Client: The target is a Spy/CpxP family protein refolding chaperone from Paraburkholderia, possibly just one domain: MKELHAELKITPAEEDQWAKVADVMRNHAKTVDDLIQRRHDNAQQQNAVENLQSWNEIARANAEGSKAMLDAFSALYTSMPDSQKKLADAAFRPTEAHTK

The starting binder is a nanobody: QVQLVESGGGVVQTGDSLMLSCTVSGHFLFLPRMGWFRQTPRKQREFVAAIGDEGDSTIYGNSVKGRFTVSRDNAKNMVYLRMNSLKPEDTAVYFCAVIDPNVVDVDDPDGYDYWGQGTQVTVSS

The predicted pose of the binder on its target:
């Protein structure tokens, strides 16, 4: 969904930095989706070590994607005026989680 | 606040097609991966389909593979389930759900954070 762009009120001057943030998010999602697909397709054929390797690959991809997001978003955030930083701070606050 | 609303359920005949829709609202830091599950009164929720955030990655449960197609339109915040060649055993309440970002097994309902209310699909013989 494109809601974060609108929620942060990204300006024309910020669009290039926003594009880098969006690319990081997209690339991370594609990497994780591919690993999840492979894990699902191989689930009945994996031994315990291969299962753990698959799990570890996905965990590592998530950590790398999180780091890339941090780097790209920090650059954008630093350039924001204070009012826009407040919007970003509100957007990143946890919403009400599932209630299990 | 995240809300999911399914629609498009109803009563159809064996062999018919039906398309379910899921309207996704709320704030997400990342575009969510989404899933469809179905449930009858006597069974646990059965995995039907999952779709990646851009719609490129799709995964299907064995009982529906080849008959059902999951898709999404991110501009409209919609996820769809097209069901072809429907059978009486497809009768269930169908739920759409949002996958927790940390989930590795998309067919595990415990990995889904937010669920819709469900829509009934009934397939008559």
């Amino acid at each position: 969904m494109k809601e974060l762009h609108a929620e942060l009120k990204i300006t024309p001057a910020e669009e290039d930095q926003w594009a880098k943030v969006a690319d990081v998010m997209r690339n991370h999602a594609k990497t994780v989706d591919d690993l999840i697909q492979r894990r699902h397709d191989n689930a009945q054929q994996q031994n315990a070590v291969e299962n753990l390797q698959s799990w570890n690959e996905i965990a590592r991809a998530n950590a790398e994607g999180s780091k890339a997001m941090l780097d790209a978003f920090s650059a954008l955030y630093t350039s924001m005026p204070d009012s826009q930083k407040k919007l970003a701070d509100a957007a990143f606050r946890p919403t009400e989680a599932h209630t299990k | 606040q995240v809300q999911l609303v399914e629609s498009g359920g109803g009563v159809v005949q064996t062999g018919d097609s039906l398309m379910l829709s899921c309207t996704v609202s709320g704030h997400f830091l990342f575009l969510p991966r989404m899933g469809w599950f179905r449930q009858t009164p006597r069974k646990q929720r059965e995995f039907v389909a999952a779709i990646g955030d851009e719609g490129d990655s799709t995964i299907y449960g064995n009982s529906v593979k080849g008959r059902f197609t999951v898709s999404r339109d991110n501009a409209k915040n919609m996820v769809y389930l097209r069901m072809n060649s429907l059978k009486p055993e497809d009768t269930a309440v169908y739920f759409c759900a949002v996958i927790d970002p940390n989930v590795v097994d998309v067919d595990d309902p415990d990995g889904y954070d937010y669920w819709g209310q469900g829509t009934q699909v009934t397939v008559s013989s």

Where do they meet?

Consultant: On a mostly helical surface. Numbering sequentially along each chain, the binder's CDR1 lies against target M1, E7, M25, M69, A91 and F92, while CDR2 and CDR3 cover target residues including D33, I36, R39, H40, W55 and I58. All structures and binding changes here are computed by a model, not measured.

Client: The first trial combines P32->Y in CDR1 and S57->G in CDR2. The proline grazes target M1, and the serine rests against target D33. What happens?

Consultant: Predicted affinity falls, so the starting design stays. The model cannot place this variant reliably, and neither edit can be singled out.

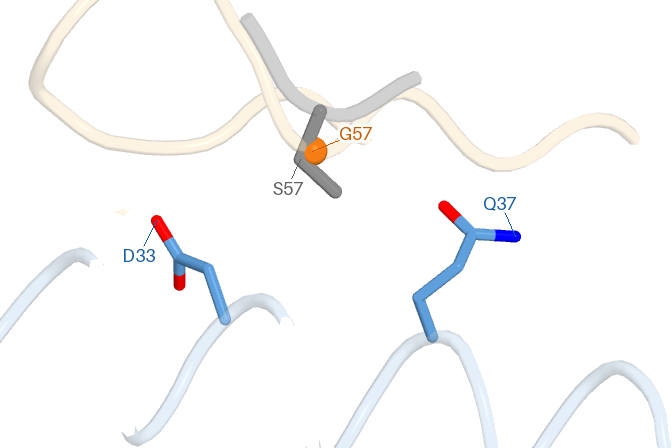
S57->G near target D33 and Q37, with the old side chain gray, the new one orange and target residues blue. Dashes in these pictures mark polar contacts in a single prediction; the text goes by what most predictions agree on, which may be fewer bonds.

Client: What about V106->Y in CDR3, where valine brushes target I36 and H40?

Consultant: The calculation disfavors it, and it is dropped. The binding pose is uncertain, so crowding by the larger ring is only a guess.

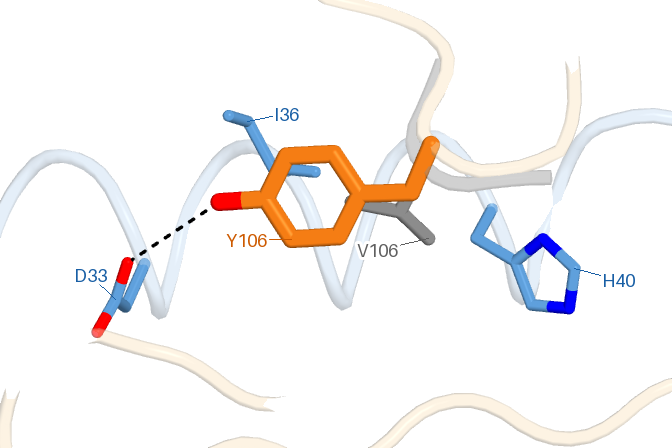
V106->Y with target D33, I36 and H40.

Client: Next come D53->W in CDR2 and P101->L in CDR3. The aspartate sits near target D33, and the proline has no consistent partner.

Consultant: The pair is predicted to be helpful and is carried forward. Binder W53 makes a backbone hydrogen bond to target D33, and binder L101 meets target N62. Relieving repulsion between two acids and adding a contact could both contribute.

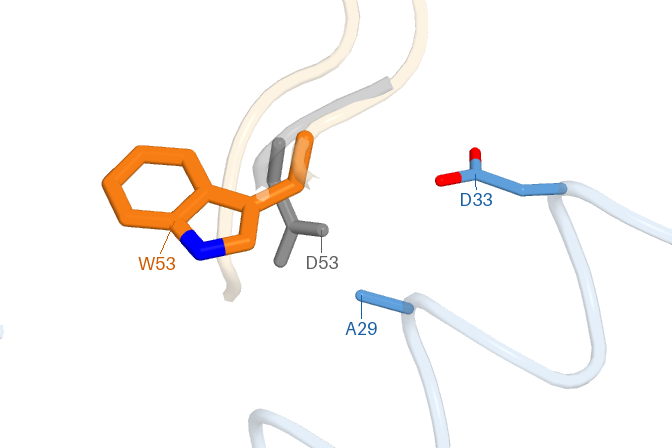
D53->W with target A29 and D33.

Client: On that design, what of F28->L in CDR1 with V104->G in CDR3? The phenylalanine skims target L4 and M25, while the valine nestles against target W55 and I58.

Consultant: Predicted affinity falls, and both are discarded. The leucine finds no regular partner, and the glycine only grazes target W55. Lost hydrophobic packing is a likely cause, though the edits are not separated.

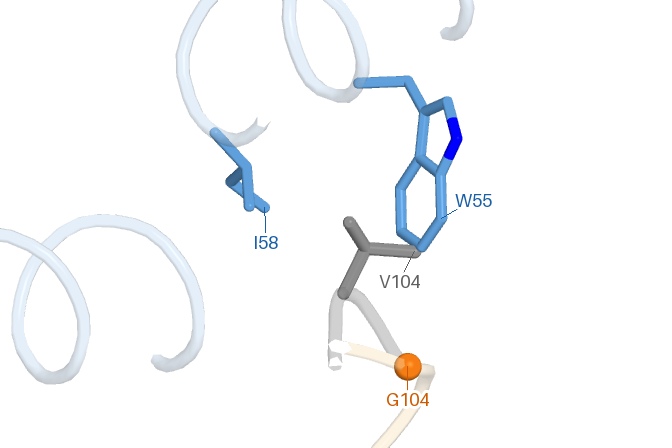
V104->G with target W55 and I58.

Client: And G52->S in CDR2, where glycine lightly touches target D33?

Consultant: Here it is predicted to be harmful and is not kept. Serine presses against target D33, but binder W53 loses its hydrogen bond to that residue. In this setting, the trade may be a poor one.

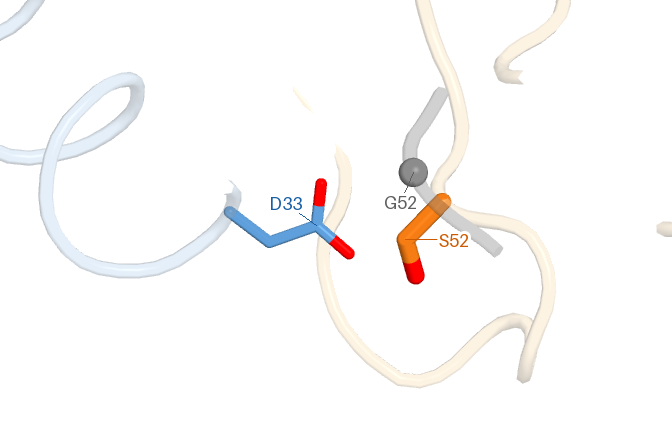
G52->S with target D33.

Client: How does L101->V fare, given leucine's contact with target N62?

Consultant: Predicted affinity hardly moves, so leucine stays. The shorter valine loses that contact while binder Y114 picks up target H98, perhaps compensating.

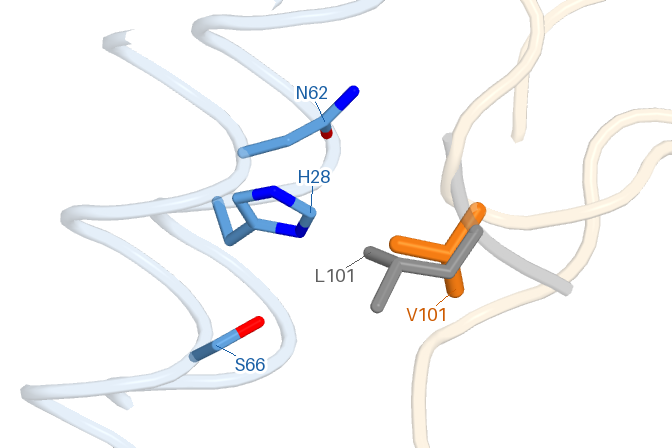
L101->V with target H28, N62 and S66.

Client: In CDR1, H27 lies against target E7 and A91, hydrogen bonding to the former and to the latter's backbone. What does H27->Y do?

Consultant: The calculation favors it, making this the best design so far. Tyrosine gives up both hydrogen bonds but spreads across target E3, L4, E7 and A91. Broader packing by the larger ring probably outweighs the loss.

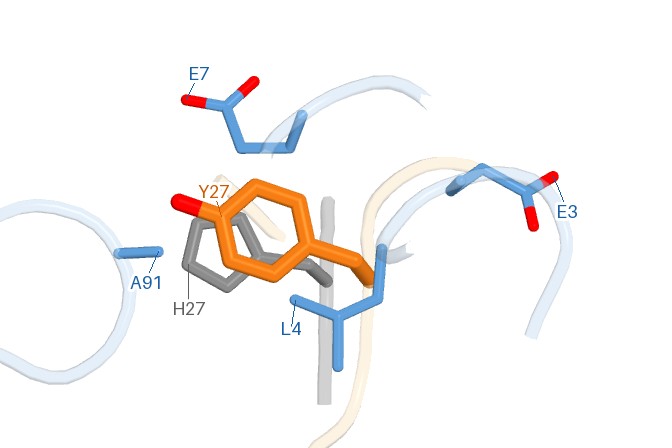
H27->Y with target E3, L4, E7 and A91.

Client: With that tyrosine present, G52->S comes up again, the glycine still just touching target D33.

Consultant: This time predicted affinity rises, and serine is kept. It sits against target D33 without costing binder W53 its hydrogen bond. Binder Y27 also bonds to the backbone of target A91, and binder L29 reaches target L4. The edit's value apparently depends on how the rest of the interface settles.

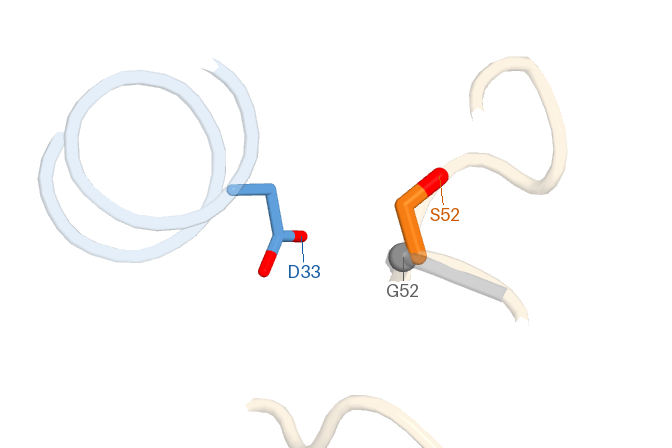
G52->S beside target D33.

Client: What about G26->D in CDR1 with V103->A in CDR3? The glycine brushes target E3, and the valine brushes target I36.

Consultant: The pair is strongly disfavored by the calculation and is dropped. Alanine keeps its light contact. Aspartate makes a backbone hydrogen bond to target E3 but brings two negative charges together, and binder Y27 loses its packing with target E3, L4 and E7. That disruption could explain the drop, although neither edit is isolated.

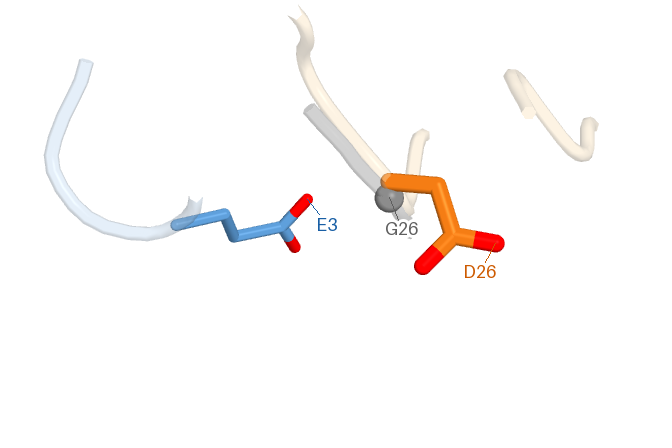
G26->D with target E3.

Client: Then Y114->L in CDR3, where tyrosine leans on target H98?

Consultant: Predicted affinity rises, and the edit stays. Leucine has no lasting target contact, but binder N102 gains a hydrogen bond to target N62. The benefit may be indirect, through the way the loop settles.

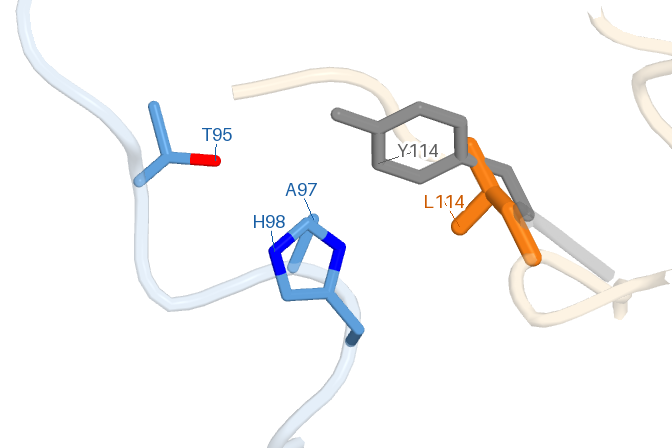
Y114->L with target T95, A97 and H98.

Client: How about S57->G alone? The serine now only skims target Q37.

Consultant: It is predicted to be harmless but no improvement, so serine remains. Glycine skims the same residue. Binder T58 gains a backbone hydrogen bond to target Q37 while binder Q1 leaves target T95, possibly an even exchange.

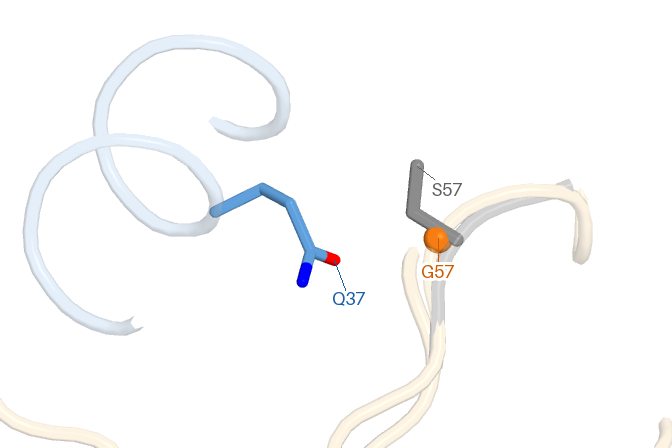
S57->G with target Q37.

Client: And V103->H, at the valine that grazes target I36?

Consultant: The calculation is essentially indifferent, and valine stays. Histidine makes the same marginal contact, suggesting this side chain contributes little.

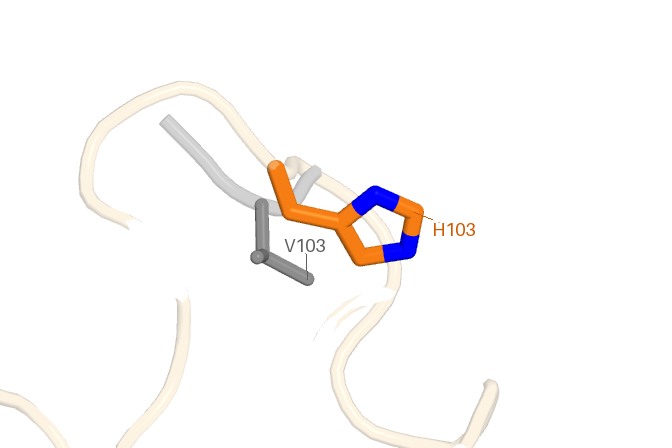
V103->H, with no target residue close enough to be drawn.

Client: What does G26->Y do to the glycine lightly touching target E3?

Consultant: Predicted affinity falls sharply, so glycine stays. Tyrosine hardly engages target E3, and despite gains elsewhere, binder Y27 loses target E3, L4 and its bond to A91. Both replacements at binder position 26 coincide with a disturbed Y27, so glycine's small size or backbone freedom may let its neighbor seat properly.

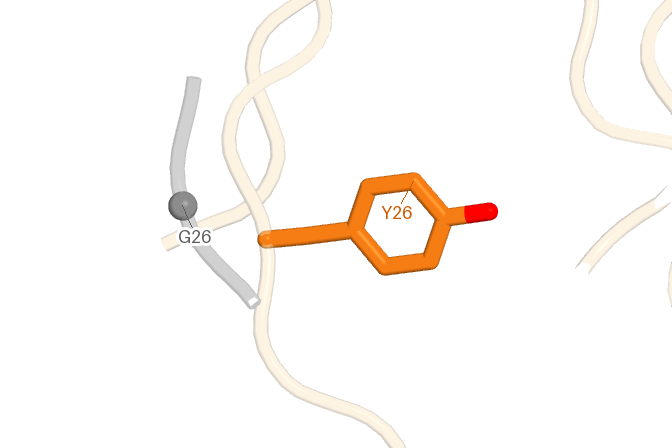
G26->Y, with no target residue near enough to be shown.

Client: Now S57->G is paired with Y112->L in CDR3. The serine brushes target Q37, and the tyrosine has no regular target partner.

Consultant: Together they are favored by the calculation and become the best design so far. Their contacts are unchanged and do not explain why. Since S57->G alone is neutral on the same background, the gain seems to need Y112->L, by itself or in combination.

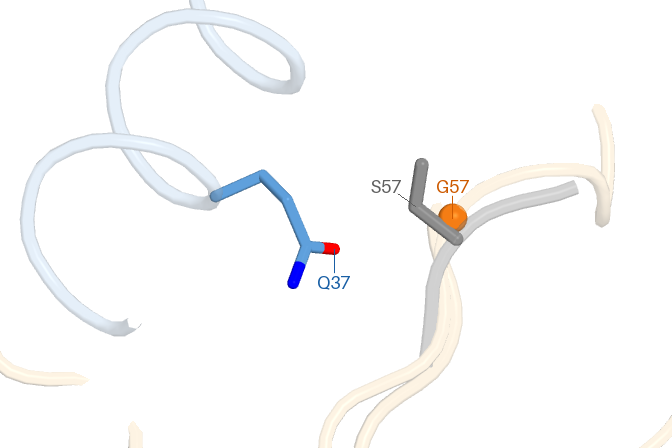
S57->G beside target Q37.

Client: What about S52->G, replacing the serine that rests on target D33?

Consultant: That is predicted to be very harmful, so serine is retained. Glycine leaves only a faint contact with target D33. The serine's snug fit appears important in this design, unlike in the one preceding H27->Y.

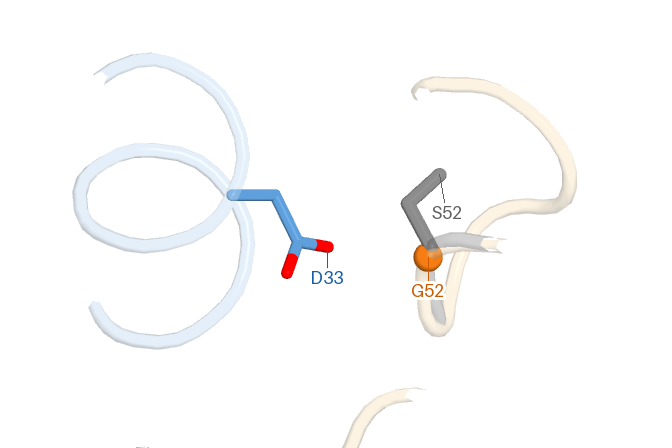
S52->G with target D33.

Client: And Y27->K? The tyrosine covers target E3, L4, E7 and A91, with a hydrogen bond to the A91 backbone.

Consultant: Predicted affinity falls, and tyrosine stays. Lysine forms a salt bridge with target E7 and keeps the other contacts except target E3. As with histidine, a polar link to that glutamate seems worth less than the broad ring.

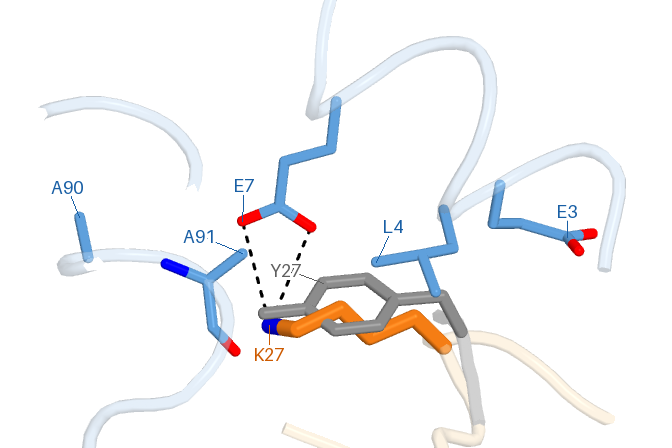
Y27->K with target E3, L4, E7, A90 and A91.

Client: In CDR3, D105 forms a salt bridge with target R39. What does D105->N do?

Consultant: Predicted affinity is about level, so aspartate stays. Asparagine hydrogen bonds to target R39, and binder V106 gains contact with target I36. A neutral polar partner appears sufficient here.

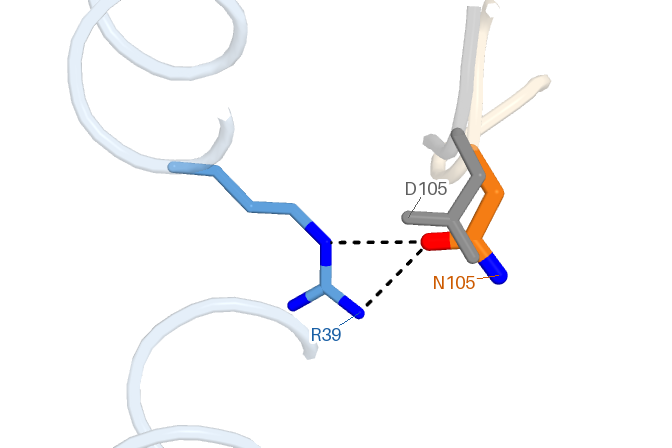
D105->N with target R39.

Client: Which design is best overall?

Consultant: The one carrying H27->Y, G52->S, D53->W, S57->G, P101->L, Y112->L and Y114->L. Its interface is confidently modelled, and its predicted binding is far better than the starting design's.

Its sequence is: QVQLVESGGGVVQTGDSLMLSCTVSGYFLFLPRMGWFRQTPRKQREFVAAISWEGDGTIYGNSVKGRFTVSRDNAKNMVYLRMNSLKPEDTAVYFCAVIDLNVVDVDDPDGLDLWGQGTQVTVSS

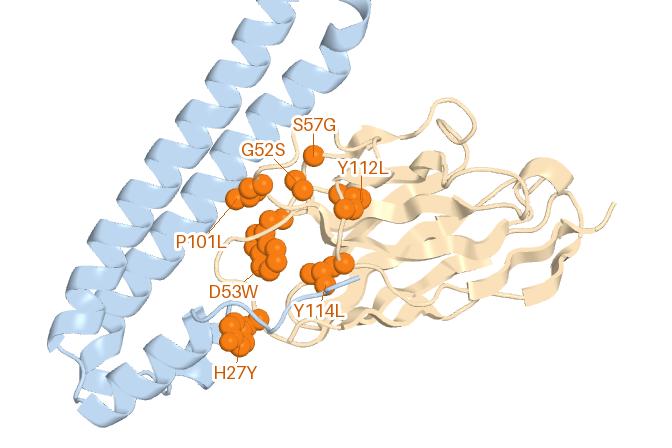
The final complex, with the target pale blue, the binder pale orange and side chains differing from the start as orange spheres.

Client: So what does this target want from a binder?

Consultant: The predictions favor tyrosine at binder position 27, covering target E3, L4, E7 and A91, with glycine before it. Hydrophobic binder residues L29, F30 and L31 extend that patch over target F92, M69 and M25.

Around target D33, the preferred design has a salt bridge from binder R33, a backbone hydrogen bond from binder W53 and close contact from binder S52, whose benefit depends on its surroundings. In CDR3, it places a hydrophobic valine at 104 against target W55 and I58, and aspartate at 105 opposite target R39, where asparagine does about as well. The calculation also prefers leucine to tyrosine at binder position 114 and probably 112, while 101 and 103 tolerate some change.

The predictions argue against bulk at binder position 26, tyrosine at 106, and trading the ring at 27 for a salt bridge. More tentatively, because the evidence comes from paired edits, they discourage acids facing target E3 or D33 and removing the side chain at binder position 104.